The target is an HTH merR-type domain-containing protein from Mesorhizobium, possibly a single domain of it.

Target sequence: MKKLSEFCDTIGAKRGDISNWIERLELKTAYATTVPGSARRFSFDNVLELALINGYAKAGVPPQLGVVIADATIRKLHDHGNAKGREWVVFVAGDLQTAQAADSLDEISFDELTSTQPNDAPVFSMVRVGEIVRRVKRLFATPEDAGERSATRAGRLVGEGR

Starting minibinder sequence: SKREIVKEMIEKLEVLVKLAKRDGMKENLEILRAALNYLRKVYNGEEPPLSDEQIEFLRNFIKVQEKIQREIEEAKRQ

Computed backbone of the complex, before any changes:
Amino acid sequence: MKKLSEFCDTIGAKRGDISNWIERLELKTAYATTVPGSARRFSFDNVLELALINGYAKAGVPPQLGVVIADATIRKLHDHGNAKGREWVVFVAGDLQTAQAADSLDEISFDELTSTQPNDAPVFSMVRVGEIVRRVKRLFATPEDAGERSATRAGRLVGEGR
Amino acid sequence: SKREIVKEMIEKLEVLVKLAKRDGMKENLEILRAALNYLRKVYNGEEPPLSDEQIEFLRNFIKVQEKIQREIEEAKRQ
């Protein structure tokens, strides 16, 4: 479990945006109820959902639609949030139905993406889903790291007189 | 005006939601409802006005959804 201050910077999200989304959006994962005088705690599933909503928001998807897209993305991940086959998600602004997912940008057909946008210079957006997933995984692996506890304990033993 | 643009988008989304319900399109229905609910809140002053970028995103979104519905109607006539 993580507090908002422990994950916000890692996923590149503003605290205000996260707080607003929790209050206003119909989020899909189960969030702990607020307890007066205690900071809300977030699970891996909570942070992954919020991280993907944030990633899509930076790519121009309104968060209100981003909830649906993030949920669809999570459902397509392999075991333990493995993004194989979905390192990148690329789309034309507004056209989420023809989005392409691939492990390499070389596999994306930009001509196919624009086939439904016959005029104007379409704006391409992309989200590196694999990187978002890896950042969230690293975040949740670190606090229970026995190495950090051992380093702190070793510091006490060495710190006689400090 | 932006308010009139939002009203037009709401009217189109109301039709798209009805068609998606009729056709049992659960994935499309969910995102259509999310868009409709958001725009209703914007129209009622419960959410901030749309930026120009958000207007363009939602216009394209609705166009794509209308295309999908036409393709579904054509597939039903095979």

All structures, and the effects of every sequence change, were inferred from computer predictions rather than measured.

The first mutant combined E30A and E47H and was predicted to bind more weakly than the starting design. Glu30, in the binder's second helix, had formed a salt bridge with target Lys28 and rested against Val68, although it lay near the like-charged Asp71. Alanine kept neither contact. In the following loop, His47 traded a salt bridge with target Arg24 for a hydrogen bond to Gln64. Either lost charge pair could have mattered.

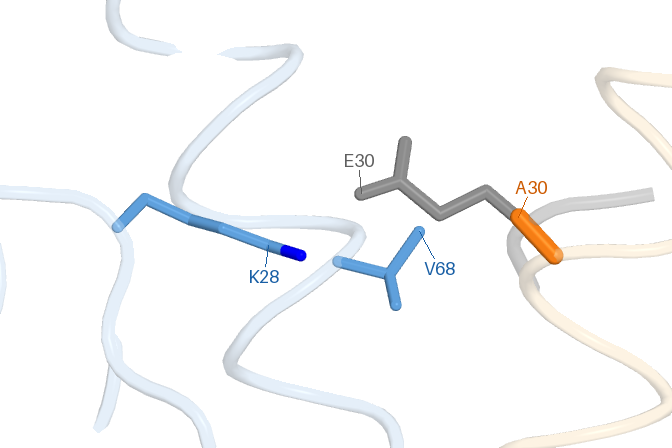
E30A beside target Lys28 and Val68, with the old side chain in gray, the new one in orange and target residues in blue. Each close-up shows one of several predicted models, with close polar atoms joined by dashes; the description keeps to bonds found in a majority of the models.

Pairing E30A with A35G gave much weaker predicted binding. The Lys28 salt bridge was lost again, and Gly35 hardly reached target Leu65, which Ala35 had covered from the second helix. Glycine removes a methyl group and tends to loosen helices, which may explain the larger penalty.

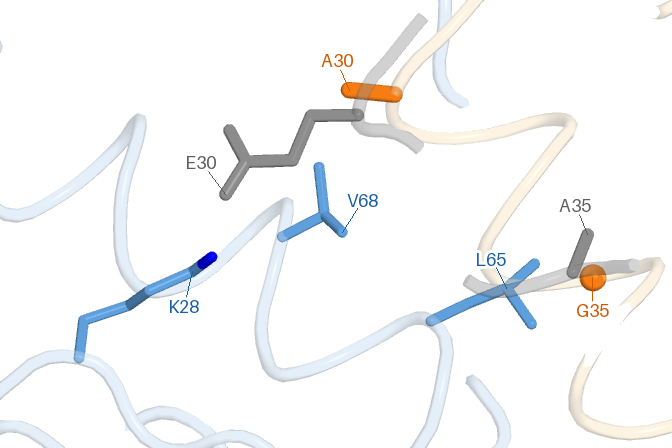
E30A and A35G with target Lys28, Leu65 and Val68.

K26E left predicted binding essentially unchanged. Neither lysine nor glutamate at this second-helix position held a lasting contact with the target, so the starting design remained the running best.

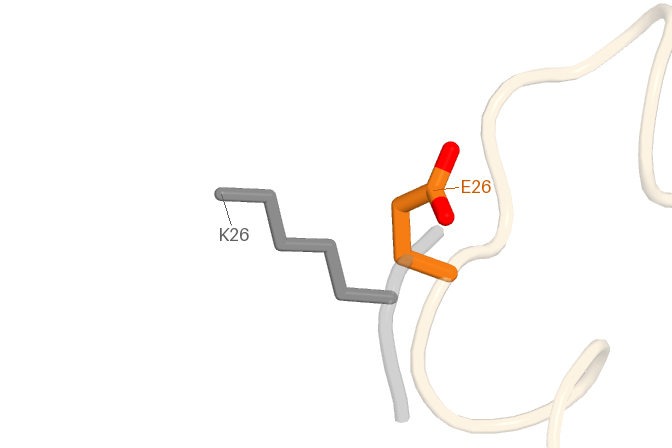
K26E, with no target residue near enough to be drawn.

The N37E mutant was predicted to bind more weakly. Asn37, in the second helix, had made no persistent contact, whereas glutamate placed a negative charge near the target's Glu26. Repulsion was the likely cost.

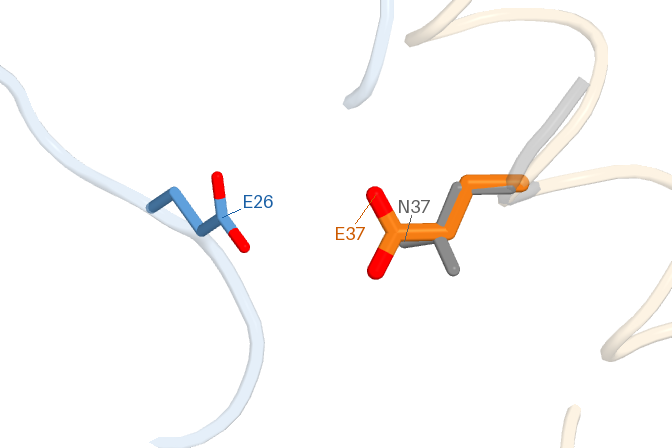
N37E and target Glu26.

With A35S and K67L, predicted binding became far weaker. The more polar Ser35 only grazed target Leu65, and binder Phe61 lost its contact with that leucine too. Position 67, in the third helix, merely brushed target Thr116 before and after. Poorer coverage of Leu65 seemed the likelier cause.

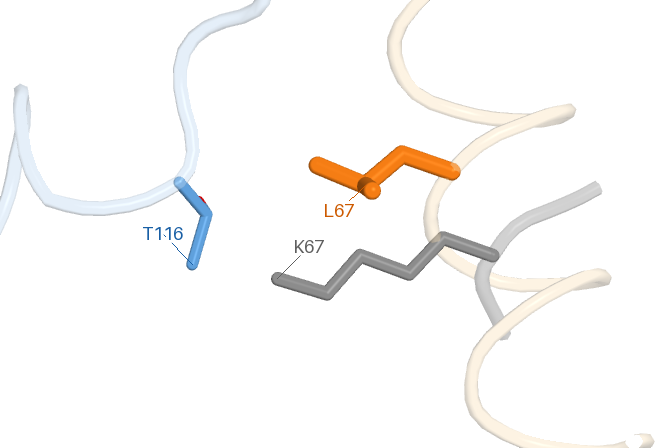
K67L and target Thr116.

Q65N made no appreciable difference to predicted binding. In the binder's third helix, the shorter amide turned a marginal contact with target Gln97 into a hydrogen bond, but the change was not kept.

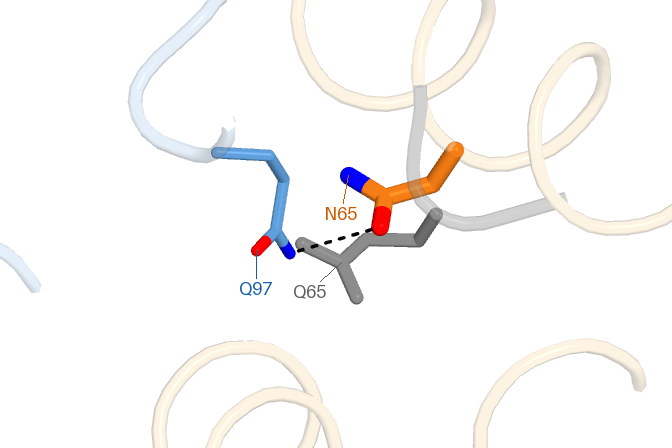
Q65N and target Gln97.

V64R was predicted to weaken binding. Val64, in the third helix, had lain against target Asp95. Arginine added a salt bridge to it, a contact with Pro118 and a hydrogen bond to the Thr116 backbone, while binder Phe61 gained a backbone hydrogen bond with Gly94. However, binder Phe57 and Asn60 both lost hold of target Ala93. Accommodating the long side chain may have cost more than its new bonds returned.

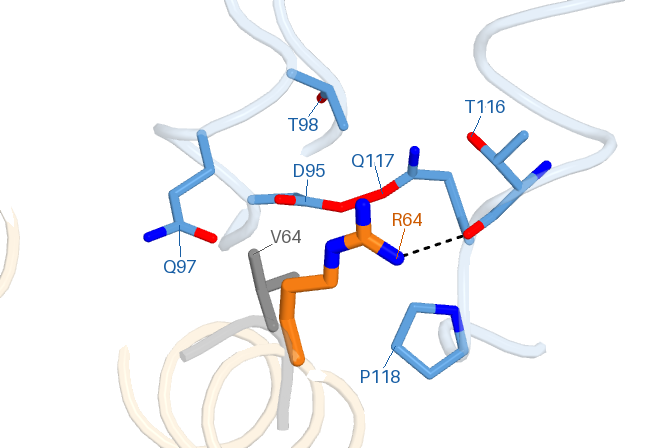
V64R among target residues including Asp95, Thr116 and Pro118.

A mutant carrying I31M and N60F was predicted to bind much more weakly. Met31, in the second helix, retained isoleucine's contacts with target Leu65, Val68 and Ile69 and added Leu96. In the third helix, Phe60 replaced a hydrogen bond to the target's Ala93 backbone with packing against Ala93, Gly94 and Ala121. Binder Lys63 gained a salt bridge with Asp120, but Phe57 again left Ala93. The lost hydrogen bond was a plausible cause, though neither change was tested alone.

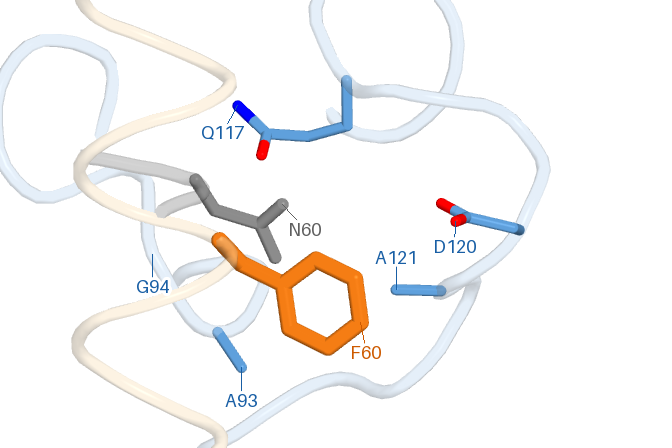
N60F near target Ala93, Gly94 and Ala121.

Predicted binding was also far weaker with I31T and L58I. Small, polar threonine gave up the hydrophobic patch of target Leu65, Val68 and Ile69, apart from a glancing contact with Val68. In the third helix, Ile58 lost leucine's faint contact with Leu65. Uncovering the patch probably mattered most.

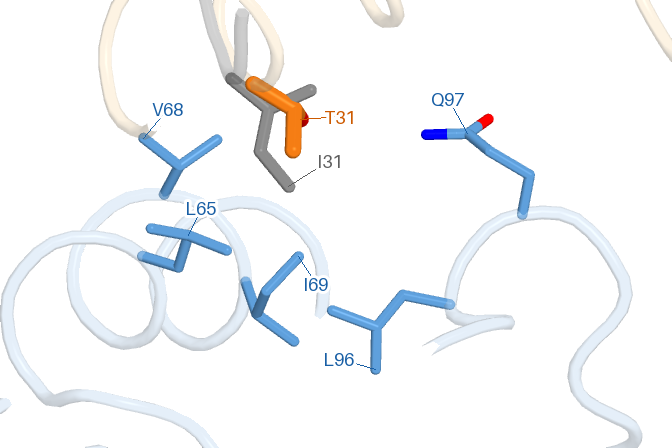
I31T facing target Leu65, Val68 and Ile69.

The mutant with K41F, E46K and N60H was predicted to bind much more weakly, and it could not be placed reliably on the target. Previously, second-helix Lys41 had skimmed target Arg24, loop residue Glu46 had made no stable contact, and Asn60 had bonded to the Ala93 backbone. Without a dependable structure, the loss could not be traced to one change.

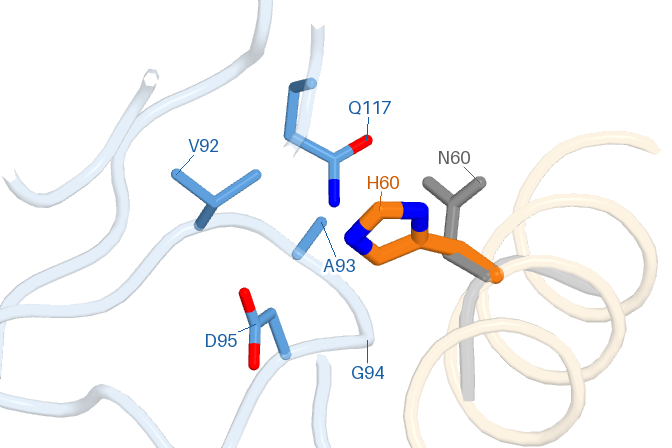
N60H, laid onto the earlier design's pose, near target Ala93, Gly94 and Asp95.

Together, K26E, I31L and Q65N were predicted to tighten binding, and all three entered the running best. Leu31 preserved the contacts with target Leu65, Val68 and Ile69 and extended to Leu96. Asn65 again bonded to target Gln97, while Glu26 stayed clear of the target. Since K26E and Q65N had each been neutral alone, leucine's fit was the likeliest source of the gain. Methionine had also reached Leu96, but N60F had obscured its effect.

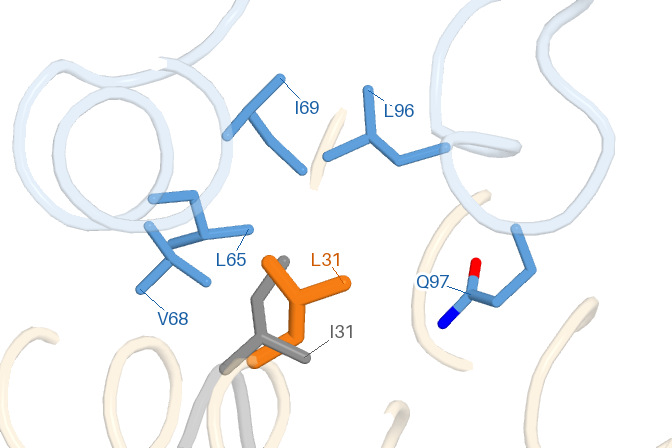
I31L with target Leu65, Val68, Ile69 and Leu96.

Adding L31V, Y38T and F57Y produced far weaker predicted binding and no trustworthy arrangement of the complex. Valine shortened the side chain that had filled the hydrophobic patch, and threonine removed the second-helix ring that had leaned on target Gln64. Tyrosine added a hydroxyl to a ring that had lain among target residues including Val61, Pro62 and Leu96. Any of these could have spoiled the fit.

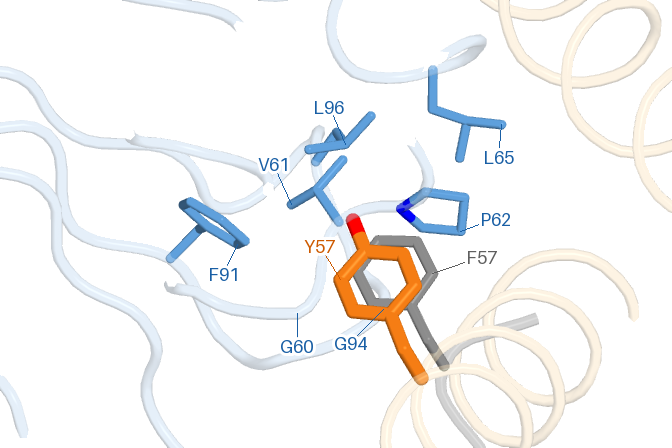
F57Y among target residues including Val61, Pro62 and Leu96.

The combination of E46R, E47Y and F61Y was predicted to bind much more weakly than the running best. Arg46 lost a backbone hydrogen bond to target Arg24, and Tyr47 exchanged its salt bridge with that arginine for packing and a bond to its backbone. In the third helix, Tyr61 kept target Gly94 but lost Leu65, while binder Tyr38 gained Pro62. Both the less acidic loop and the reduced hydrophobic contact may have contributed.

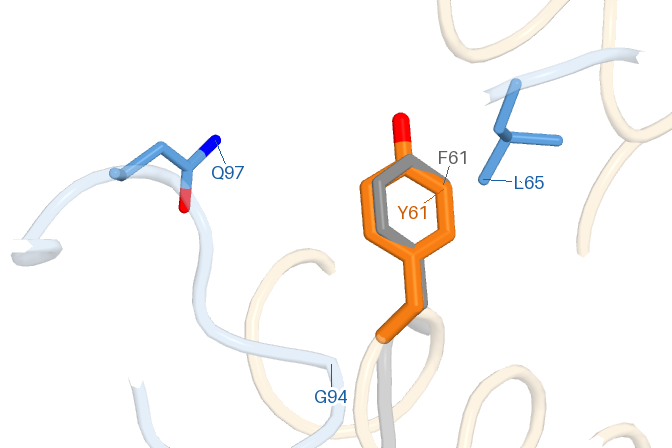
F61Y with target Leu65, Gly94 and Gln97.

F61M was predicted to bind more tightly and became the running best. Methionine touched target Leu65 and Gly94 just as phenylalanine had, so the contact differences lay elsewhere. Binder Glu27 gained a salt bridge with Arg75, and binder Asn28 met and hydrogen-bonded to Asp95. Meanwhile, Glu46 lost its bond to Arg24, and Phe57 left target Gly60 and Gly94. The slimmer, flexible side chain may have let the second helix settle more favorably.

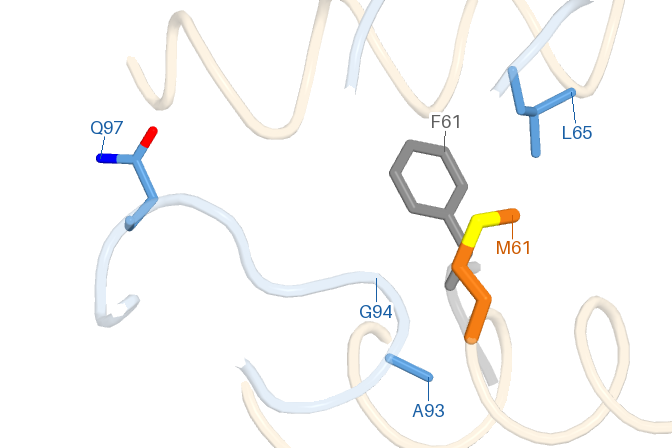
F61M with target Leu65, Ala93, Gly94 and Gln97.

For Q54L, the prediction was much weaker binding. This third-helix position still touched target Pro62, but the binder shifted, and its Glu27 and Asn28 lost their links to Arg75 and Asp95. New contacts with target Gln97 and Gly94 apparently did not compensate. The local contacts did not explain the shift.

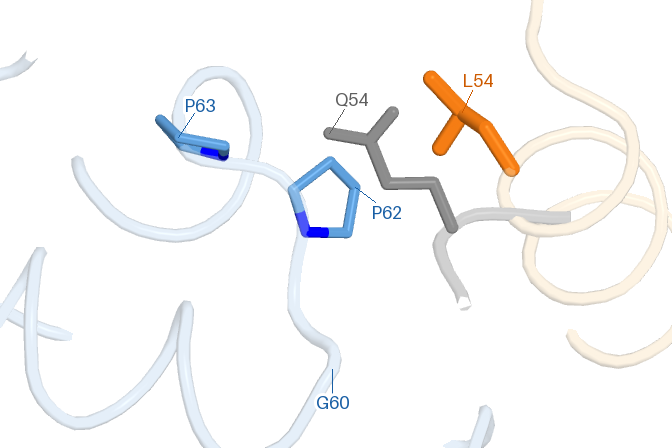
Q54L beside target Gly60, Pro62 and Pro63.

The mutant combining F57V and K63E was predicted to bind more tightly, and both third-helix changes were carried forward. Val57 kept target Val61, gave up Leu65 and Ala93, and gained Gly60. Binder Leu58 now covered Leu65 and Glu53 reached Gly60, although Val64 and Lys67 lost target Val92 and Thr116. Glu63 shed lysine's slight contact with Pro118. Removing the bulky ring may have let the helix approach the target loop, but the two effects were not separated.

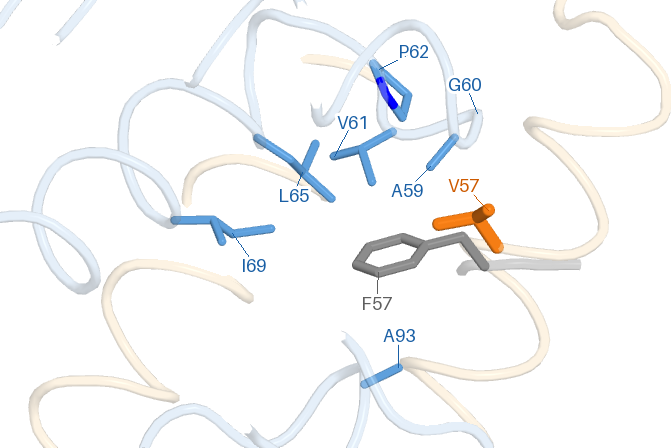
F57V with target residues including Gly60, Val61 and Leu65.

With L31A and E53L, predicted binding was far weaker, and the binder's placement became uncertain. Leu31 had contacted target Leu65, Val68, Ile69, Gly94 and Leu96, a surface alanine is too small to fill. Glu53 had rested on Gly60. The loss resembled those in the threonine and valine mutants at position 31, though each had carried other changes.

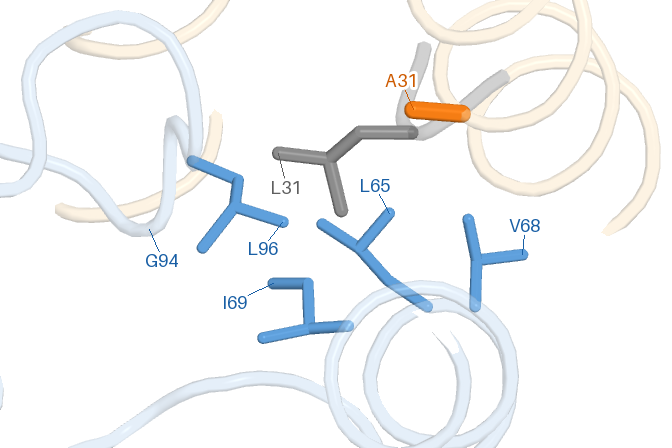
L31A facing target Leu65, Val68, Ile69, Gly94 and Leu96.

The overall best design carried K26E, I31L, F57V, F61M, K63E and Q65N. It had a confidently modelled interface and was predicted to bind much more tightly than the starting design.

Final sequence: SKREIVKEMIEKLEVLVKLAKRDGMEENLELLRAALNYLRKVYNGEEPPLSDEQIEVLRNMIEVNEKIQREIEEAKRQ

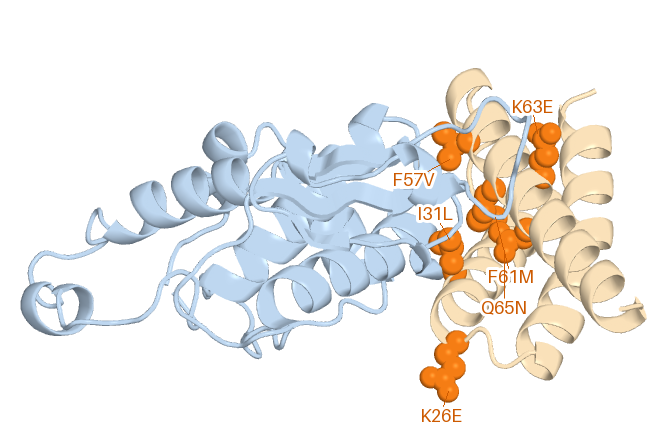
The final complex, with the target in pale blue, the binder in pale orange and side chains differing from the start as orange spheres.

The predictions favored a binder whose second and third helices covered the target's hydrophobic patch of Leu65, Val68, Ile69 and Leu96. Leucine at binder position 31 formed the center, with Ala35, Leu58 and flexible Met61 surrounding target Leu65. Compact Val57 suited the target's Gly60 and Val61, and Tyr38 and Gln54 lay against Pro62.

Around this core, the favored design placed complementary polar groups. Binder Glu27, Glu30 and Lys67 paired with target Arg75, Lys28 and Asp120, respectively. Asn28 bonded to the target's Asp95 to Gln97 segment, and Asn60 and Asn65 bonded to the backbones of Ala93 and Gly94.

The predictions disfavored glutamate at binder position 37, leucine at 54 and arginine at 64. More tentatively, because the changes came in groups, they argued against smaller residues at 31, glycine or serine at 35, rings at 60, tyrosine at 57 or 61, and removing the acids at 30 and 47.